The target is a PKD domain-containing protein from Dinghuibacter.

Target sequence: MKKLYLAGLVGASILLFYCQKSAPLAYQPPVVTVTSFSSMLSGRATVHPGTSLSFYLWSQVSGPRRAMIDHPSQAATSVSGLVPGTYVFELFATDNKGATGSAYDTLQVTAL

Starting binder sequence: DSVEEIKKLIKRYKKVFNEIKEKPDKNAEEKAEEMKRLVLEMRRTAKDISKEEFEKIAKENDDFAEFLRYIYPEREKVQ

Backbone model:
């Protein structure tokens, strides 16, 4: 089994002379980024080259009450049932190889 | 036995994965947490499995093989 990436003269040297021993980019699970605005959650995932996204999944990690995530399997969703306080949500993303990555979003809800 | 345990963990992980894929319902929080827990348990269990034997397990689960190879703890350098 044998490896290493990189942009660099060391990587290039290995590629030129022992190309068959050079590893491709190591497999990486989805890398997730998230944001929110008002009562909307939004995210995206960067998946490893040669893989495809299988699904997103939102969940609530914490908060003053259990909110309703209107479309928990979509990258963007509205959230309802919010009261003032701090909520933490997590977006999971999975690829077609079964791997999961995630990120957290903190949503501050203020009194009207 | 670690080999039997990791096979059970993989089977359970696939089950939760497919449940989410087919029915992303109100149990999303519970299912997401279960997937996180299963990954940690698979990594822990894999520490007791040789790389050669783990590769056989990954090949038997071809649809998840790249993921399984990723979670295998890299610590055994050829000495």
């Amino acid at each position: 089994m044998k490896k290493l990436y990189l942009a660099g003269l060391v990587g290039a040297s290995i590629l030129l002379f022992y190309c068959q021993k050079s590893a491709p980019l190591a497999y990486q699970p989805p890398v997730v980024t998230v944001t929110s605005f008002s009562s909307m959650l939004s995210g995206r995932a960067t998946v490893h080259p040669g893989t495809s996204l299988s699904f997103y999944l939102w969940s609530q990690v914490s908060g003053p009450r259990r909110a309703m995530i209107d479309h928990p399997s979509q990258a963007a969703t509205s959230v309802s049932g919010l009261v003032p306080g701090t909520y933490v949500f997590e977006l999971f993303a999975t690829d077609n190889k079964g791997a999961t990555g995630s990120a957290y979003d903190t949503l501050q809800v203020t009194a009207l | 036995d670690s080999v039997e345990e990791i096979k059970k963990l993989i089977k359970r992980y696939k089950k939760v994965f497919n449940e989410i894929k087919e029915k992303p319902d109100k149990n999303a929080e519970e299912k997401a947490e279960e997937m996180k827990r299963l990954v940690l348990e698979m990594r822990r269990t894999a520490k007791d499995i040789s790389k050669e034997e783990f590769e056989k397990i990954a090949k038997e689960n071809d649809d998840f093989a790249e993921f399984l190879r990723y979670i295998y703890p890299e610590r055994e350098k050829v000495q």

Every structure and outcome here comes from computation, and none from a laboratory measurement.

## Variant 1: position 64

Here phenylalanine 64 to aspartate, in the binder's fourth helix, lowers predicted binding. It trades an aromatic ring for a small, negatively charged group. Neither the start nor the variant is placed reliably on the target, so contacts cannot explain the drop. The start remains the working design.

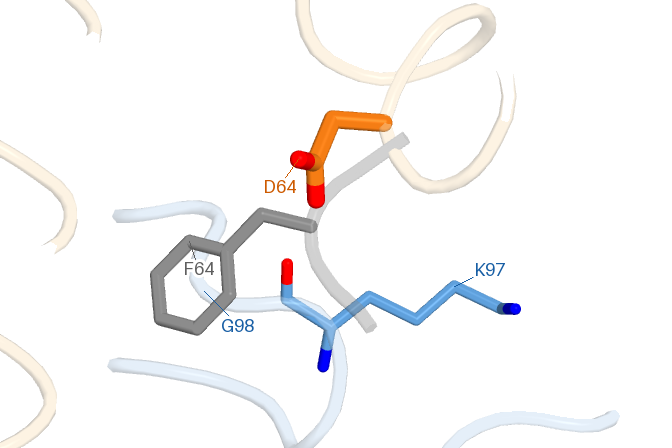
Phenylalanine 64 to aspartate near the target's Lys97 and Gly98, with the old side chain gray, the new one orange and target residues blue. These views use one predicted model apiece and draw its polar contacts as dashes; the text counts only contacts that most of the models share.

## Variant 2: positions 66 and 67

The modeled complex suggests that glutamate 66 to proline and phenylalanine 67 to tyrosine, both in helix 4, greatly tighten binding. The binder now takes a well-defined position. Its Pro66 rests against the target's Tyr27 and Lys97, while its Tyr67 covers the target's Pro29, Gly98 and Ala99.

Rings plausibly suit this patch, since glycine and alanine leave room for a flat side chain to lie close. Neither substitution can take sole credit, and both enter the working design.

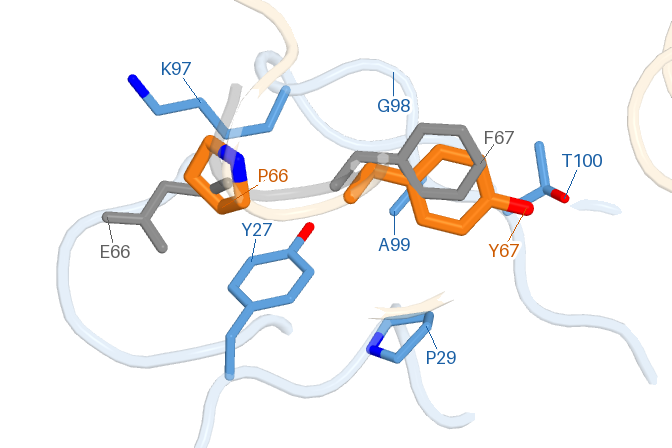
Glutamate 66 to proline and phenylalanine 67 to tyrosine, with the target's Tyr27, Pro29 and Lys97 through Thr100.

## Variant 3: position 66

Predicted affinity after proline 66 to alanine stands below that of the working design. Alanine still meets the target's Tyr27 but no longer reaches its Lys97. The binder's Phe64 also leaves that lysine, and its Phe17 leaves the target's Ser54.

A new hydrogen bond from binder Lys36 to target Tyr104 apparently does not compensate. Position 66 seems to need a side chain that can engage Lys97, and proline stays.

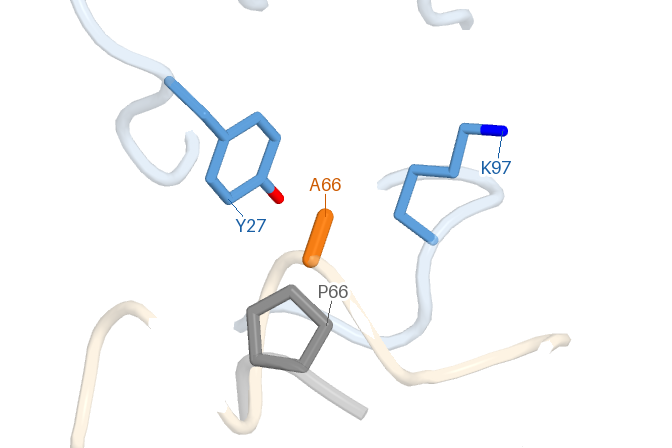
Proline 66 to alanine beside the target's Tyr27 and Lys97.

## Variant 4: position 70

Here tyrosine 70 to arginine, in helix 4, sharply lowers predicted binding. The tyrosine lies against the target's Pro29, and with arginine the binder has no dependable placement. Aromatic faces pair well with proline rings, and a flexible, charged chain is probably a poor replacement. Tyr70 is kept.

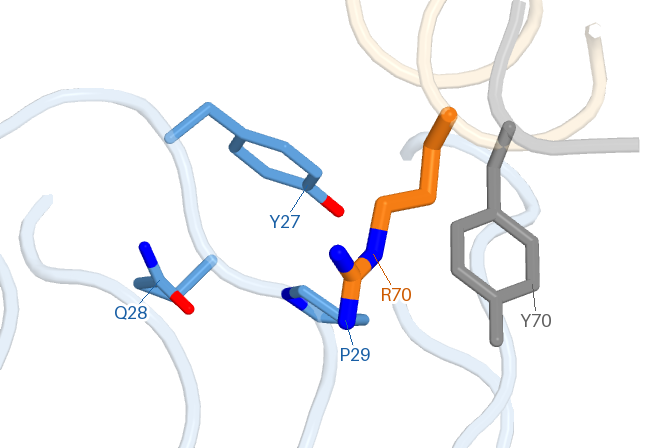
Tyrosine 70 to arginine, with the target's Tyr27, Gln28 and Pro29.

## Variant 5: position 20

The model suggests that isoleucine 20 to leucine, in helix 1, tightens binding. Isoleucine touches the target's Phe55 and Leu57, whereas leucine keeps only Phe55. The binder's Ala28 moves from the target's Pro72 to Leu57, its Ala32 leaves Leu57, and its Asp25 loses a hydrogen bond to the target's Ser73.

These contacts do not readily explain the gain. Leucine branches farther from the backbone and generally favors helices, which may help it settle here. Leu20 joins the working design.

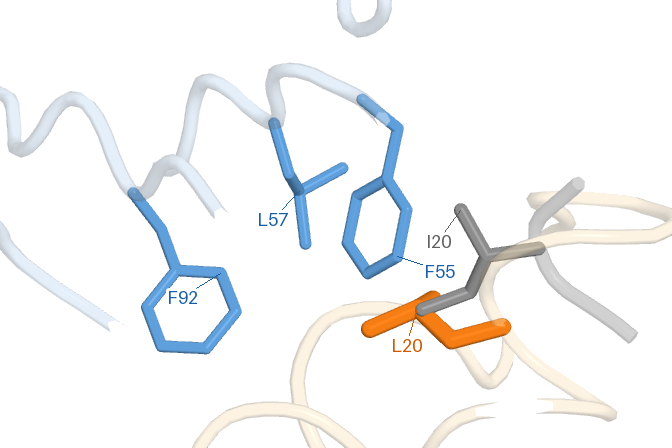
Isoleucine 20 to leucine near the target's Phe55, Leu57 and Phe92.

## Variant 6: positions 13 and 67

Computed affinity after tyrosine 13 to phenylalanine and tyrosine 67 to phenylalanine falls far below that of the working design. The binder's Tyr13, in helix 1, hydrogen bonds to the backbone of the target's Gly98. Its Tyr67 lies across the target's Tyr27, Pro29, Gly98 and Ala99.

Each substitution removes just a hydroxyl, yet the model can no longer seat the binder with confidence. The missing bond to Gly98 is a plausible cause, though this pair cannot separate the two positions. Both tyrosines stay.

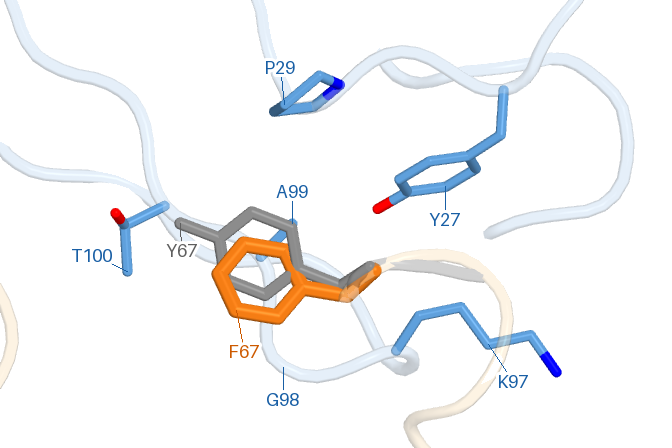
Tyrosine 67 to phenylalanine, overlaid on the earlier design's pose, with the target's Tyr27, Pro29 and Lys97 through Thr100.

## Variant 7: position 66

Here proline 66 to aspartate keeps predicted binding about steady. Aspartate still touches the target's Tyr27 and replaces proline's packing against Lys97 with a salt bridge. Elsewhere, binder Phe17 parts from target Phe55, and binder Phe64 from Lys97.

Lysine offers both a hydrocarbon stem and a charged tip. Set beside the alanine result, this suggests that either packing or charge pairing will serve. The working design retains proline.

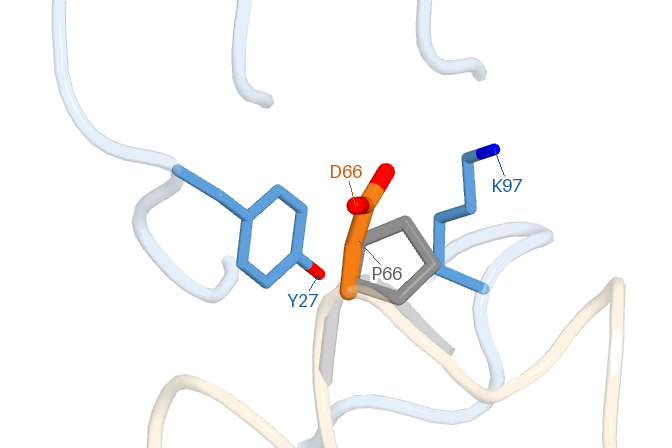
Proline 66 to aspartate beside the target's Tyr27 and Lys97.

## Variant 8: position 67

In the modeled complex, tyrosine 67 to serine loosens binding. Serine keeps the target's Ala99 and gains a hydrogen bond to the backbone of its Lys97, but gives up Tyr27, Pro29 and Gly98. The binder's Phe17 also loses the target's Phe55. A small polar group apparently cannot make up for the ring's broad coverage, so Tyr67 remains.

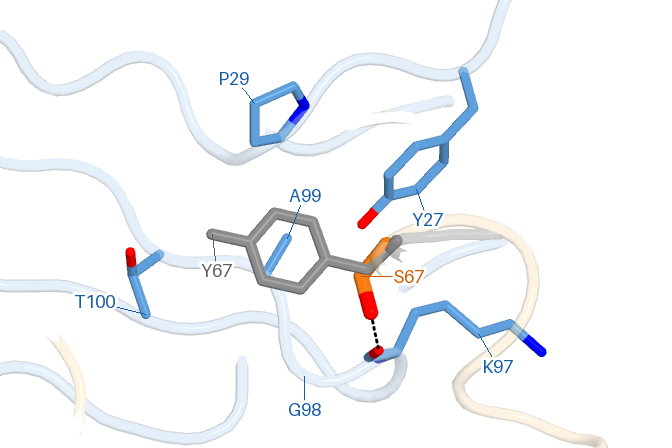
Tyrosine 67 to serine, with the target's Tyr27, Pro29 and Lys97 through Thr100.

## Variant 9: position 24

Predicted affinity after proline 24 to methionine stands above that of the working design. From the loop after helix 1, proline only grazes the target's Ser73. Methionine extends onto the target's Phe55 and Leu57, and its long, flexible side chain probably helps by covering this hydrophobic strand surface. Met24 is carried forward.

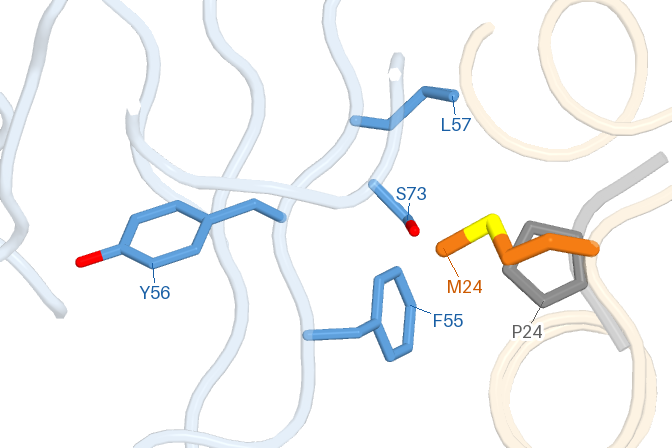
Proline 24 to methionine, with the target's Phe55, Tyr56, Leu57 and Ser73.

## Variant 10: positions 6, 33 and 73

Here isoleucine 6 to leucine, glutamate 33 to aspartate and proline 73 to arginine together raise predicted binding. Position 6, in helix 1, has no lasting target contact before or after. In helix 2, Glu33 sits close to the target's Glu90, and the shorter aspartate withdraws from it, perhaps easing repulsion between like charges.

In helix 4, Arg73 hydrogen bonds to the backbone of the target's Tyr27, where proline made no persistent contact. The gain belongs to the set, and all three enter the working design.

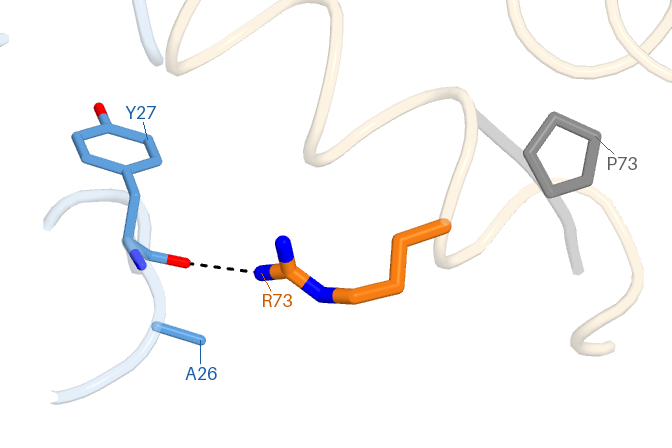
Proline 73 to arginine near the target's Ala26 and Tyr27, with the old binder overlaid on the new pose.

## Variant 11: position 20

The prediction suggests that leucine 20 to arginine greatly loosens binding. Leucine nestles against the target's Phe55, while the arginine variant finds no convincing position on the target. Both isoleucine and leucine support a defined complex, so burying a bulky, charged group in this nonpolar spot is the likely problem. Leu20 stays.

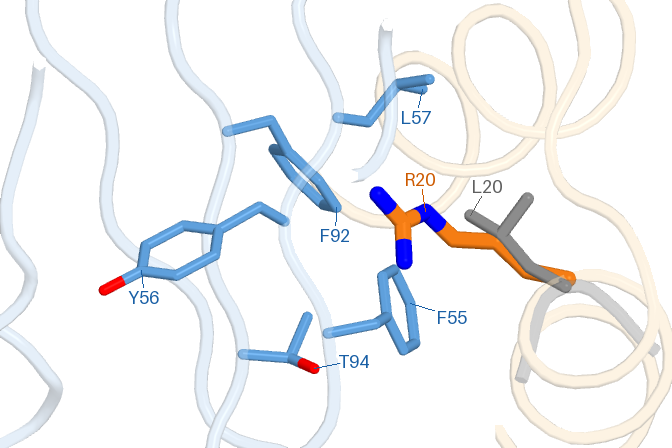
Leucine 20 to arginine, overlaid on the earlier design's pose, with the target's Phe55, Tyr56, Leu57, Phe92 and Thr94.

## Variant 12: position 32

Expected affinity after alanine 32 to proline stands far below that of the working design. Both residues touch the target's Phe92, and the losses appear elsewhere. The binder's Met24 and Ala28 leave the target's Leu57, and its Phe64 leaves Lys97.

Proline lacks the backbone amide hydrogen that helices use for hydrogen bonding, so it may distort helix 2 and displace its neighbors. Ala32 is retained.

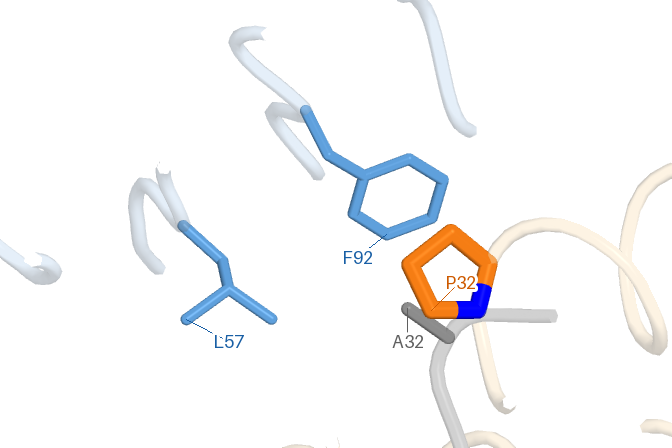
Alanine 32 to proline near the target's Leu57 and Phe92.

## Variant 13: position 63

Here aspartate 63 to serine, in helix 4, leaves predicted binding essentially unchanged. Either residue only brushes the target's Asn96 and Lys97, which suggests that the negative charge contributes little. The binder's Phe64 loses contact with Lys97 at no evident cost. The working design keeps Asp63.

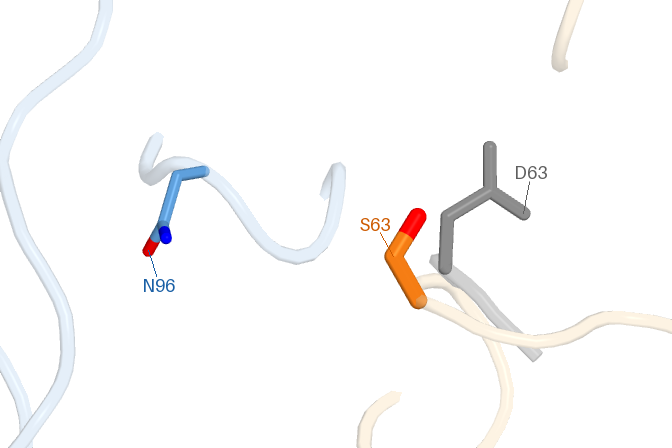
Aspartate 63 to serine beside the target's Asn96.

## Variant 14: positions 24 and 64

The modeled complex suggests that methionine 24 to arginine with phenylalanine 64 to leucine does not appreciably change binding. Arginine keeps the target's Phe55, loses Leu57, and turns methionine's contact with Ser73 into a hydrogen bond. Leucine holds the target's Gly98 but lets go of Lys97.

In this loop, arginine's stem may do part of methionine's job while its tip finds a polar partner. The two substitutions could also offset each other. Neither is adopted.

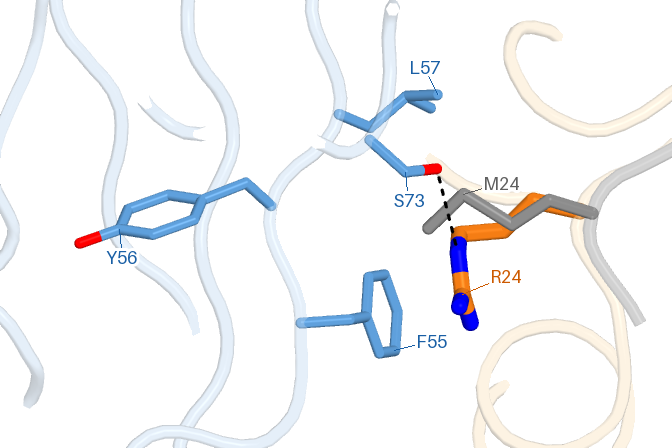
Methionine 24 to arginine, with the target's Phe55, Tyr56, Leu57 and Ser73.

## Variant 15: position 13

Predicted affinity after tyrosine 13 to methionine lies far below that of the working design, and the binder's placement becomes uncertain. Methionine cannot reproduce tyrosine's hydrogen bond to the backbone of the target's Gly98.

This substitution isolates position 13 and agrees with variant 6, where its hydroxyl is also missing. The bond probably anchors the binder, although losing the ring may matter too. Tyr13 stays.

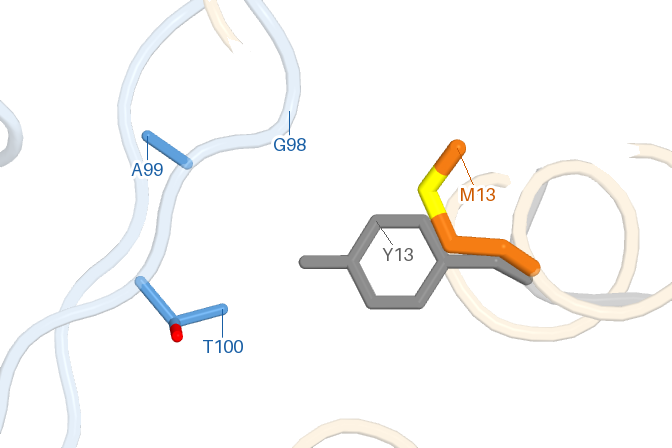
Tyrosine 13 to methionine, overlaid on the earlier design's pose, with the target's Gly98, Ala99 and Thr100.

## Variant 16: position 73

Here arginine 73 to glutamate keeps predicted binding roughly level. The hydrogen bond to the backbone of the target's Tyr27 disappears, and glutamate finds no regular partner. That bond therefore seems dispensable, and the gain in variant 10 may owe more to removing Pro73 or to the other substitutions. Arg73 remains.

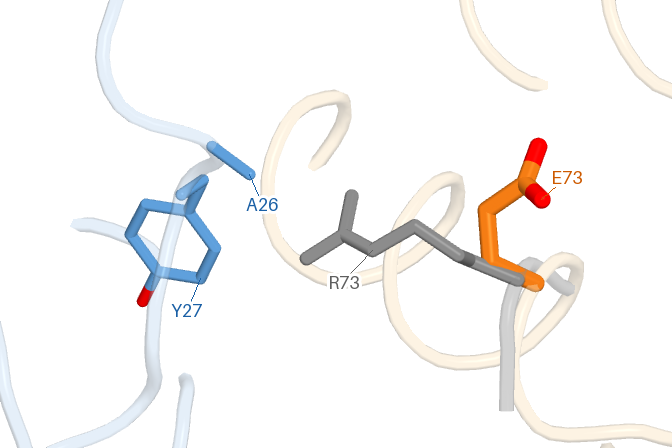
Arginine 73 to glutamate near the target's Ala26 and Tyr27.

## The final design and the target's preferences

The best design overall is variant 10, which carries Leu6, Leu20, Met24, Asp33, Pro66, Tyr67 and Arg73. It has a confidently modeled interface and is predicted to bind far better than the start.

Final binder sequence: DSVEELKKLIKRYKKVFNELKEKMDKNAEEKADEMKRLVLEMRRTAKDISKEEFEKIAKENDDFAPYLRYIYREREKVQ

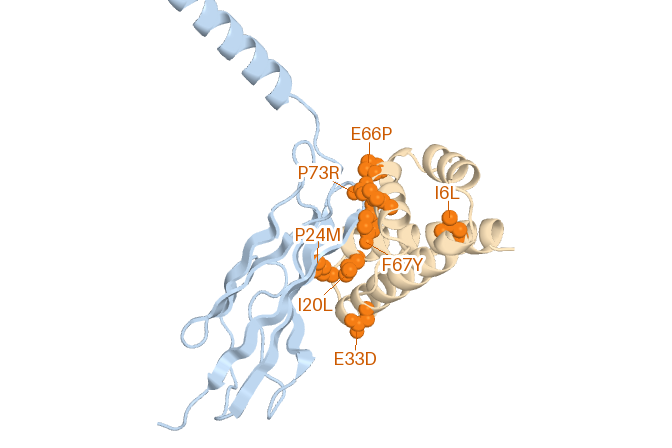
The whole final complex, with the target pale blue, the binder pale orange and side chains that differ from the start as orange spheres.

Around the target's Tyr27, Pro29 and Lys97 through Ala99, the predictions favor rings supplied by the binder. Tyr67 and Tyr70 cover this surface, while Tyr13 reaches the Gly98 backbone with its hydroxyl. Binder position 66 does best when it engages Lys97, through either proline or aspartate.

On the strands bearing the target's Phe55, Leu57 and Phe92, the predictions favor mostly nonpolar partners: leucine at binder position 20, a long side chain such as methionine at 24, and alanine at 32. The binder's Phe17, Ala28 and Met35 add packing, and its Lys36 forms a salt bridge with the target's Glu90, though none is varied here. Binder positions 63 and 73 tolerate the polar replacements tried.

In the binder, the predictions argue against arginine at 20 or 70, proline at 32, alanine at 66, serine at 67 and giving up Tyr13. More tentatively, they disfavor aspartate at 64 and an acidic side chain reaching toward the target's Glu90.